# Side-chain substitutions in a nanobody against ribosomal protein bS6

The target is bS6, a protein of the small ribosomal subunit, here from Alphaproteobacteria. The site is a β-sheet face and its neighbouring loops, with exposed hydrophobic side chains among charged ones.

Target sequence: MSNYEHVIISRPDISSTQVEEMVKHLGEKLKPLGGKVVGTEYWGLKNLAYRIKKNRKAHYSMLQIEAPAAAIHEIERQHRINEDILRYMSIRVEEFPEGPSPIMAKREERRRRDESDRR

Starting nanobody: QVQLVESGGALVQPGGSLRLSCAASGFTPRVYYYRWYRQAPGKEREWVAGILSINDKTSYEDSVEGRFTISRDDARNTVYLQMNSLKPEDTAVYYCTKTDYDFALSRQYIYWGQGTQVTVSS

Computed backbone of the complex, before any changes:
Amino acid sequence: MSNYEHVIISRPDISSTQVEEMVKHLGEKLKPLGGKVVGTEYWGLKNLAYRIKKNRKAHYSMLQIEAPAAAIHEIERQHRINEDILRYMSIRVEEFPEGPSPIMAKREERRRRDESDRR
Amino acid sequence: QVQLVESGGALVQPGGSLRLSCAASGFTPRVYYYRWYRQAPGKEREWVAGILSINDKTSYEDSVEGRFTISRDDARNTVYLQMNSLKPEDTAVYYCTKTDYDFALSRQYIYWGQGTQVTVSS
Repeated sequence: MSNYEHVIISRPDISSTQVEEMVKHLGEKLKPLGGKVVGTEYWGLKNLAYRIKKNRKAHYSMLQIEAPAAAIHEIERQHRINEDILRYMSIRVEEFPEGPSPIMAKREERRRRDESDRR
Repeated sequence: QVQLVESGGALVQPGGSLRLSCAASGFTPRVYYYRWYRQAPGKEREWVAGILSINDKTSYEDSVEGRFTISRDDARNTVYLQMNSLKPEDTAVYYCTKTDYDFALSRQYIYWGQGTQVTVSS
């Protein structure tokens, strides 16, 4: 059982209400897989830095998920065939902020190792 | 590679004000999250404030809300922490962090500065 930050970039031509329902539905899909959504943030319909599948804008959503890794892999598999989802990413974190993002601890360890290996 | 350089830490009297800066060098994606953390001697590091680039949403730890303001300047690739009504309990090393979201590569990168000392005493 681990904590994940999961970011979804959704097709711009669906409404923010449809995005909200998609996020809610994802929470329902996680329950039988042993997971739960512990928080969500809608980041808005925003311009992309680069086109993704011919889109210049997208809805950004972030979910904080407690789940076994297998559950994350399953929802990612479902995302790959969902035409409304342009991009997603998951990263394992130690704890969810209010405060510090646990992503920071994991990436800080990689950054330190990478720096020492650059010789 | 991104490097973060904090500055602005100083000794200040209670009730005073201070502005911390964190300048980032290197490539910056459209979506990133700046955060400030602090660590007082003998205590665990704690989150202080955050700002999300894409919508400028800010958030604050309860004890600093109303006194501290986080902001960013894209032109200078810099985040700031304006600290007002400083108290002795705000004494700490302050760290800037940046989480970069690279959606083209489906990766996240987290960078830390080295910290800047803030001391609030009579």

All structures and effects here are computed, and none is confirmed by experiment. Numbering is sequential along each chain and follows no antibody scheme. Target residues are labelled as such; all others belong to the binder.

At the start, CDR3 lays Y101 and F103 on the sheet around target V7 and M89, while V31 of CDR1 and L52 and I54 of CDR2 gather at target W43. Each candidate is compared with its parent, the best design so far, which stays in place unless a candidate improves on it.

## R30→Y + F103→N + S106→I

This combination is predicted to weaken binding. In the parent, R30 of CDR1 hydrogen-bonds to the backbone of target N47, F103 rests against target V7, I9, Y60 and M89, and S106 of CDR3 only grazes the sheet. The candidate cannot be placed reliably, but a small polar asparagine is plausibly a poor replacement for a ring on a hydrophobic patch.

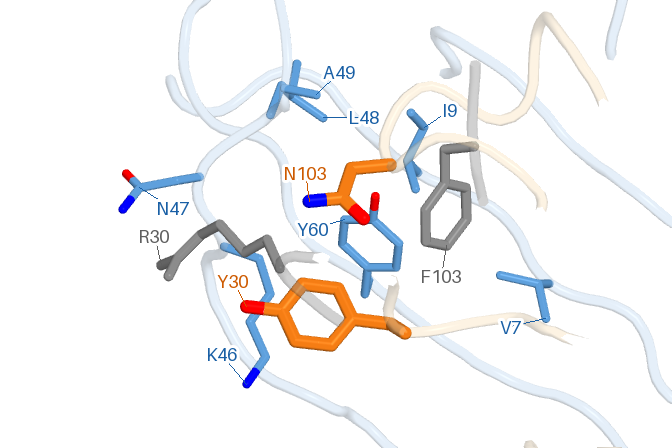
F103→N and R30→Y, with old side chains in gray, new ones in orange, and target residues including V7, I9, N47 and Y60 in blue. These views use one predicted model apiece and draw its polar contacts as dashes; a bond that most other predictions lack is treated as absent in the text.

## I54→F + T97→L

The pair is predicted to be neutral, so the parent stays. I54 lies against target W43, K46 and Y60, whereas T97, at the base of CDR3, makes no lasting contact. Phenylalanine may preserve the hydrophobic character of position 54, though the candidate's geometry is uncertain.

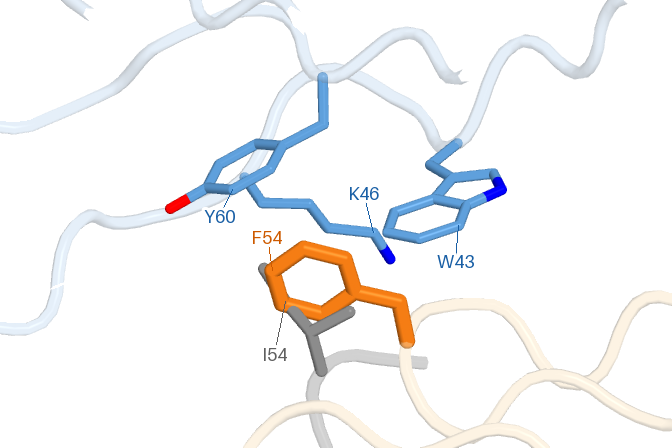
I54→F beside target W43, K46 and Y60.

## L52→M + F103→W

Computed binding goes down with these substitutions. Both alter hydrophobic contacts, L52 at target W43 and F103 on the sheet, and no dependable pose results. Since the new residues are also hydrophobic, shape may be the problem: methionine is more flexible than leucine, and tryptophan is bulkier than phenylalanine.

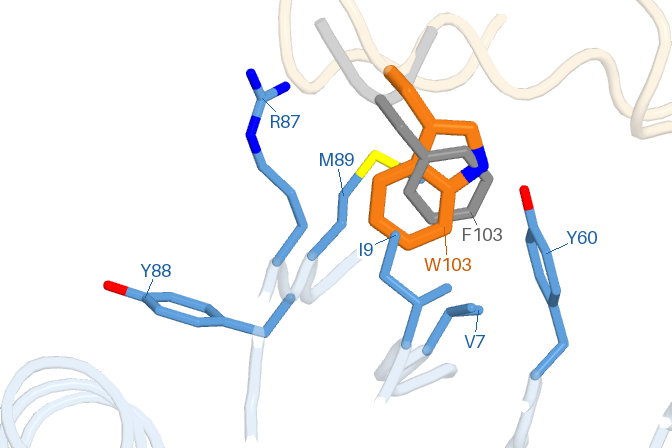
F103→W among target V7, I9, Y60 and M89.

## Y33→R + Y111→W

These substitutions are expected to enhance affinity greatly, and the candidate becomes the parent. Y33 in CDR1 only brushes target E41, but arginine forms salt bridges with target E41 and E98. The binder shifts, letting R35 in CDR1 pair with target E98 and framework W47 meet target P97. Position 111 in CDR3 has no stable contact before or after. Charge complementarity is therefore the likelier explanation, although neither substitution is tested alone.

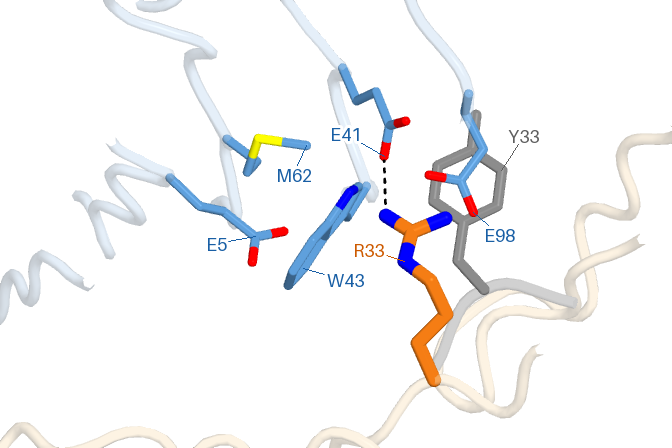
Y33→R with target E5, E41, W43 and E98.

## R30→Q + G50→R

This candidate is predicted to be strongly deleterious. Q30 keeps the hydrogen bond to the backbone of target N47. In CDR2, where glycine hardly reaches the target, R50 forms salt bridges with target E41 and E98. However, the pose moves: R33 and W47 lose packing, and the F103 backbone loses its hydrogen bond to target R87. A large cation here may crowd an acidic patch that already has partners.

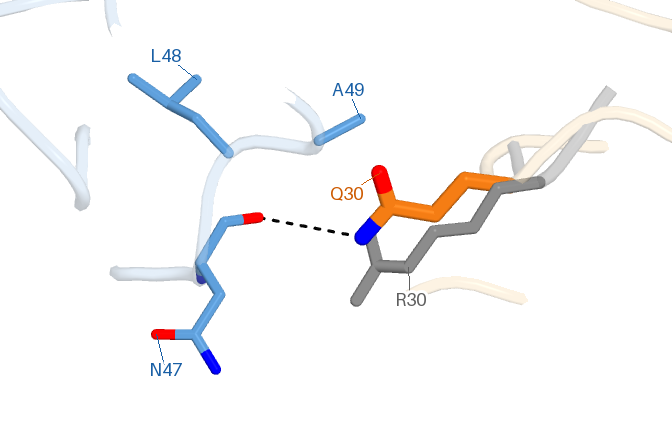
R30→Q near target N47, L48 and A49, with the parent laid onto the new pose.

## S59→D + Y101→F

Computed binding goes down sharply. Y101 hydrogen-bonds to target E5 and contacts target V7, W43 and M89; phenylalanine, lacking the hydroxyl, keeps only target W43. In CDR2, D59 gives up serine's faint contact with target E98, and both R33 and R35 lose their salt bridges to that glutamate. The missing hydroxyl and the added negative charge could each contribute.

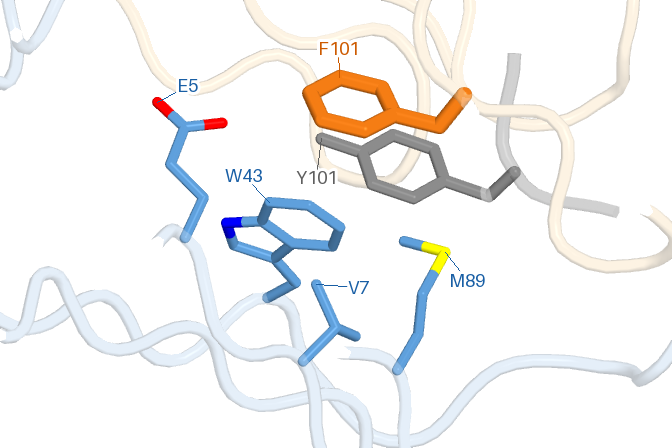
Y101→F with target E5, V7, W43 and M89.

## I54→L + F103→L

Placing leucine at both positions is expected to hurt. L54 retains isoleucine's partners and adds a backbone hydrogen bond to target K46. L103, however, no longer reaches target I9 and loses the backbone bond to target R87, which suggests that it fills this patch less well than the ring does.

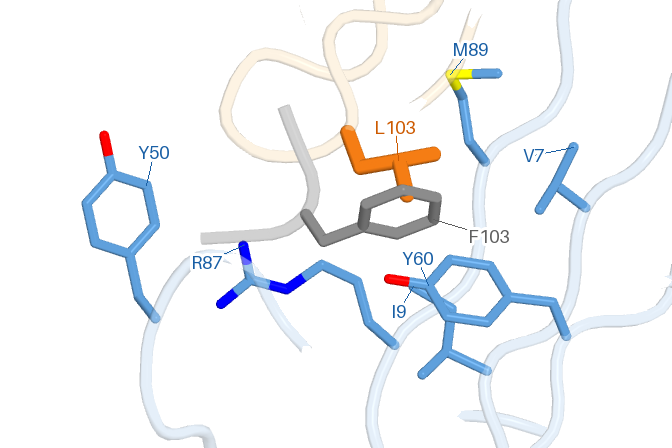
F103→L amid target V7, I9, Y60, R87 and M89.

## G50→K + A104→W

Together these are expected to reduce affinity. K50 gains salt bridges to target E41 and E98, but R33 loses its hold on the latter, so the lysine seems to compete for an existing partner. In CDR3, W104 still leans on target Y50 but lacks the backbone hydrogen bond that alanine makes to it.

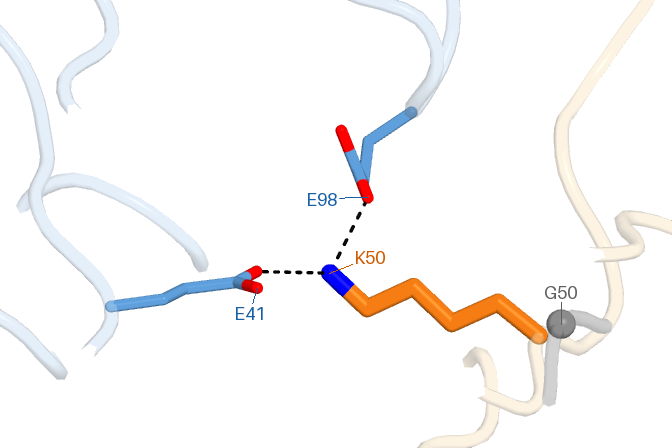
G50→K beside target E41 and E98.

## R35→L + Y101→M + Q108→L

The prediction is that binding weakens greatly. In the parent, R35 pairs with target E98, Y101 bonds to target E5, and Q108 of CDR3 lies over target M89 and I91. The new arrangement is unresolved, but nonpolar side chains can supply neither that salt bridge nor that hydrogen bond.

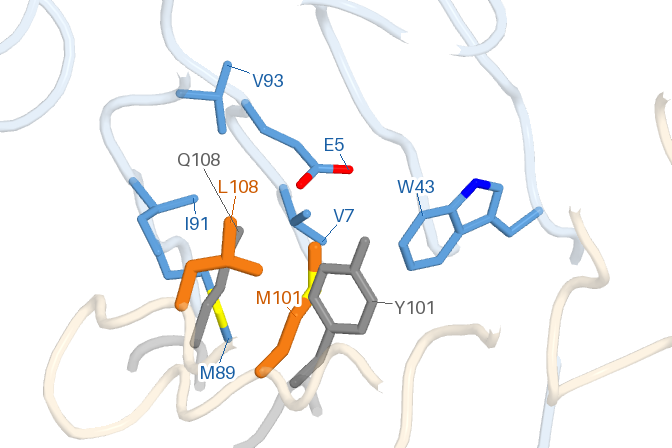
Y101→M and Q108→L laid onto the parent's pose, near target E5, W43, M89 and I91.

## I54→T + F103→W

This pair is expected to hurt badly. Threonine offers target W43, K46 and Y60 less nonpolar surface than isoleucine, and tryptophan may be too large for the space F103 occupies. Both ideas are inferences from the parent, since the candidate has no trustworthy pose.

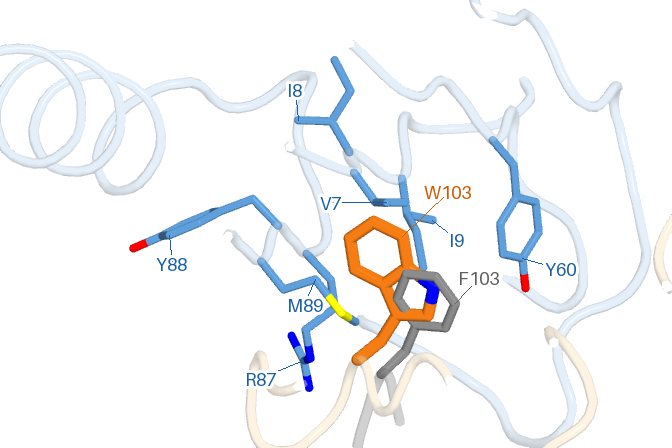
F103→W laid onto the parent's pose, among target V7, I9, Y60 and M89.

## R33→M + L52→Y + A104→L

Here computed binding falls steeply. Methionine removes the charge that pairs R33 with target E41 and E98, while the other substitutions add bulk beside target W43 and Y50. Lost charge pairing is a reasonable suspect, but with the binder's placement uncertain, crowding is also possible.

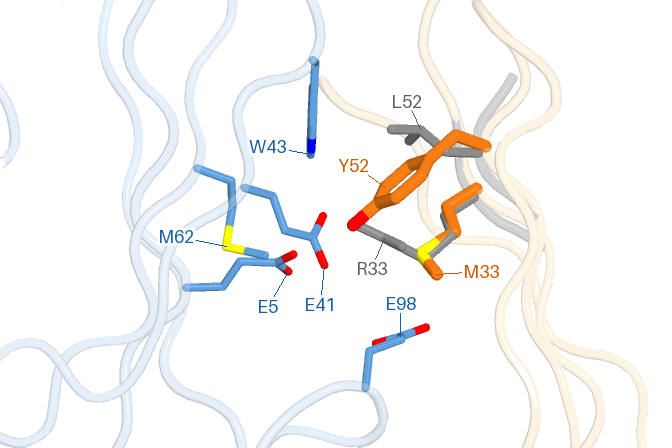
L52→Y and R33→M laid onto the parent's pose, near target E41, W43 and E98.

## Y101→F + S106→N

These changes are predicted to be deleterious. This time F101 keeps the ring's contacts with target V7, W43 and M89, and N106 sits more firmly against target M89 than serine does. The evident loss is the hydrogen bond to target E5, suggesting that the tyrosine hydroxyl matters even when packing survives.

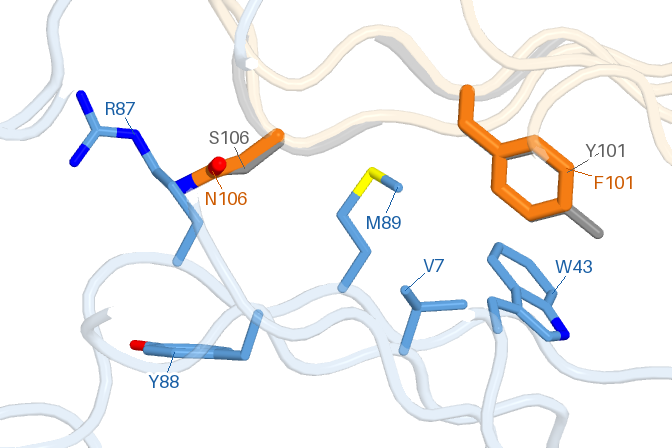
Y101→F and S106→N near target V7, W43 and M89, with the parent laid onto the new pose.

## Y101→R + Q108→I

A large reduction in affinity is expected. Arginine could in principle pair with target E5, but it would put a charge where tyrosine's ring covers target V7, W43 and M89. I108 brings a branched side chain to glutamine's place over target M89 and I91. Without a reliable pose, the cause remains open.

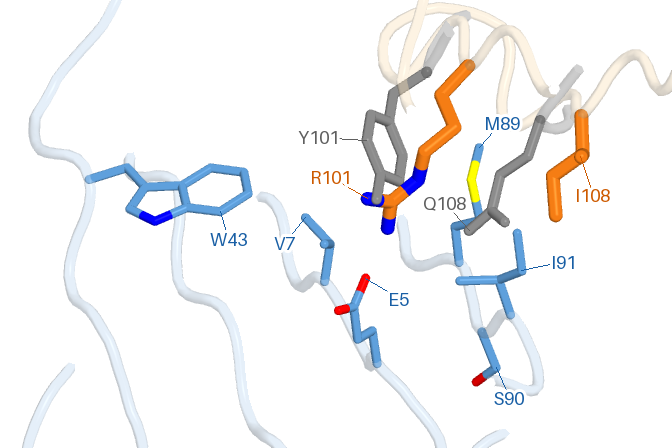
Y101→R and Q108→I with target E5, V7, W43, M89 and I91.

## S59→D + D102→L

This candidate is predicted to weaken binding. Aspartate replaces a neutral serine and lands close to target E41, where repulsion is likely. In CDR3, L102 loses the light touch of D102 on target M89. The shifted binder gains packing through F103 and Y109, but R33 parts from target E98, as it does in the earlier candidate carrying D59.

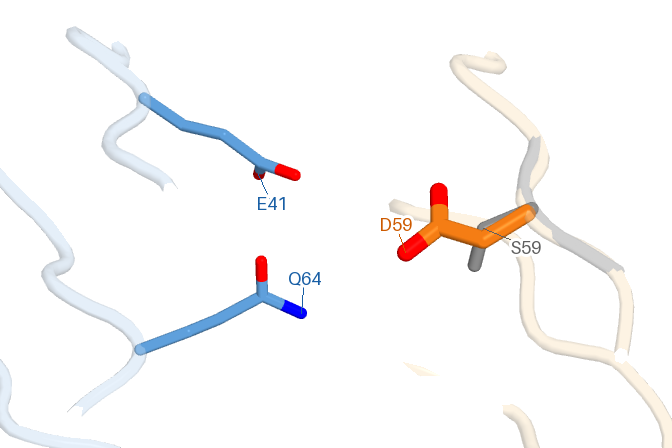
S59→D near target E41 and Q64, with the parent laid onto the new pose.

## F103→I + R107→I

With isoleucine at both CDR3 positions, computed binding goes down. I103 keeps target V7, I9 and Y60 but loses target M89 and the backbone bond to target R87. Position 107 makes only glancing contact either way, so incomplete coverage at 103 is the more plausible cause.

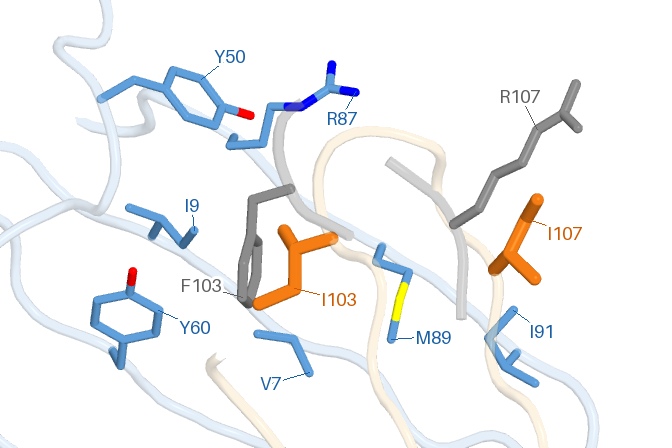
F103→I and R107→I with target V7, I9, Y60, M89 and I91.

## F103→L + A104→E

The combination is expected to reduce affinity. E104 stays against target Y50, hydrogen-bonds to it and adds a salt bridge to target R87. Meanwhile L103 again loses target I9 and the backbone bond to target R87. The new charge pair apparently cannot make up for losses elsewhere.

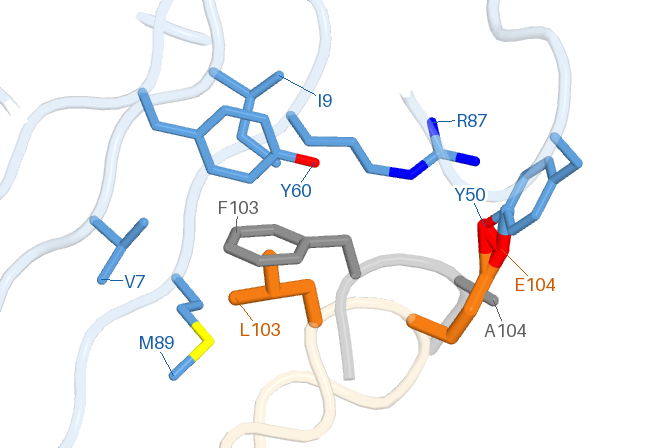
F103→L and A104→E near target I9, Y50, Y60 and R87.

## R35→K + R107→G

This pair is predicted to be beneficial and is carried forward. Where R35 engages target P97 and E98, K35 forms a salt bridge with target E5. G107 gives up arginine's marginal contact with target M89. As the pose shifts, Y101 gains target I91, and F103 trades target Y60 and its backbone bond for packing against target R87 and Y88. Either the new charge partner or glycine's flexibility could let the binder settle better.

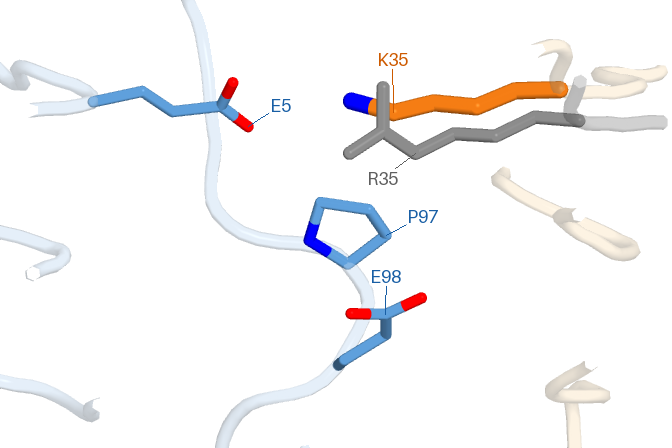
R35→K with target E5, P97 and E98.

## A104→E + G107→R + Q108→G

Computed binding goes up, and this candidate replaces the parent. In that parent, none of these CDR3 positions holds a steady contact. Now E104 rests on target Y50 with a backbone hydrogen bond, while the restored R107 and the new G108 skim target M89. F103 returns to target Y60, giving up its packing against target R87 and Y88. Moving the glycine may help the loop fit, but the individual effects cannot be separated.

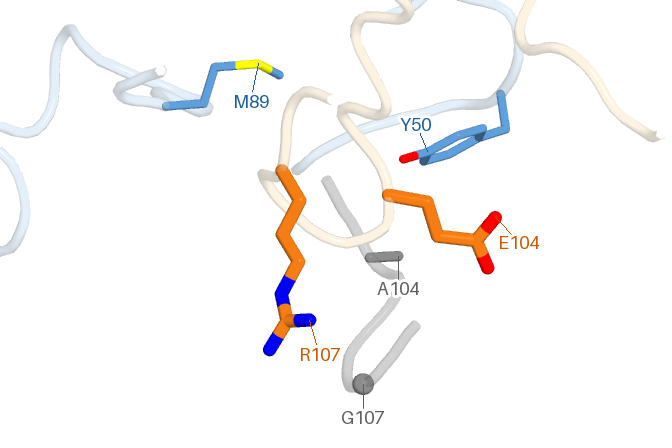
A104→E and G107→R beside target Y50 and M89.

## The resulting design

The best design carries Y33→R + R35→K + A104→E + Q108→G + Y111→W. It is predicted to bind far more strongly than the start, and its interface is modelled with confidence.

Final nanobody: QVQLVESGGALVQPGGSLRLSCAASGFTPRVYRYKWYRQAPGKEREWVAGILSINDKTSYEDSVEGRFTISRDDARNTVYLQMNSLKPEDTAVYYCTKTDYDFELSRGYIWWGQGTQVTVSS

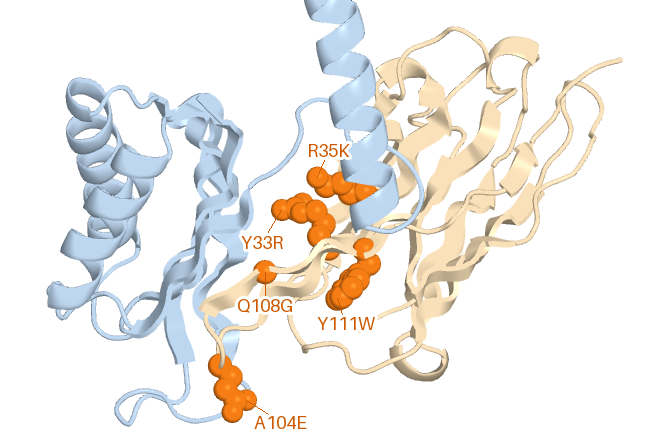
The whole final complex, with the target pale blue, the binder pale orange, and side chains that differ from the start as orange spheres.

## What this target wants from a binder

The predictions favor aromatic CDR3 residues on the hydrophobic sheet. Tyrosine at 101 covers target V7, W43, M89 and I91 while bonding to target E5, and phenylalanine at 103 spans target V7, I9, Y60 and M89. Every candidate that replaces either is predicted to bind less well, though always with other substitutions present.

Around this core, the favored designs keep nonpolar V31, L52 and I54 against target W43, with R30 and N55 bonding to the target backbone. The acidic patch is best served by arginine at 33, paired with target E41, and the best design has lysine at 35, although its salt bridge is not among the final contacts. E104 meets target Y50 in a loop that also carries glycine at 108.

The predictions argue against long cations at binder position 50, aspartate at 59 and, more tentatively, threonine at 54. They also caution against adding a salt bridge at the cost of existing charge pairs or aromatic packing.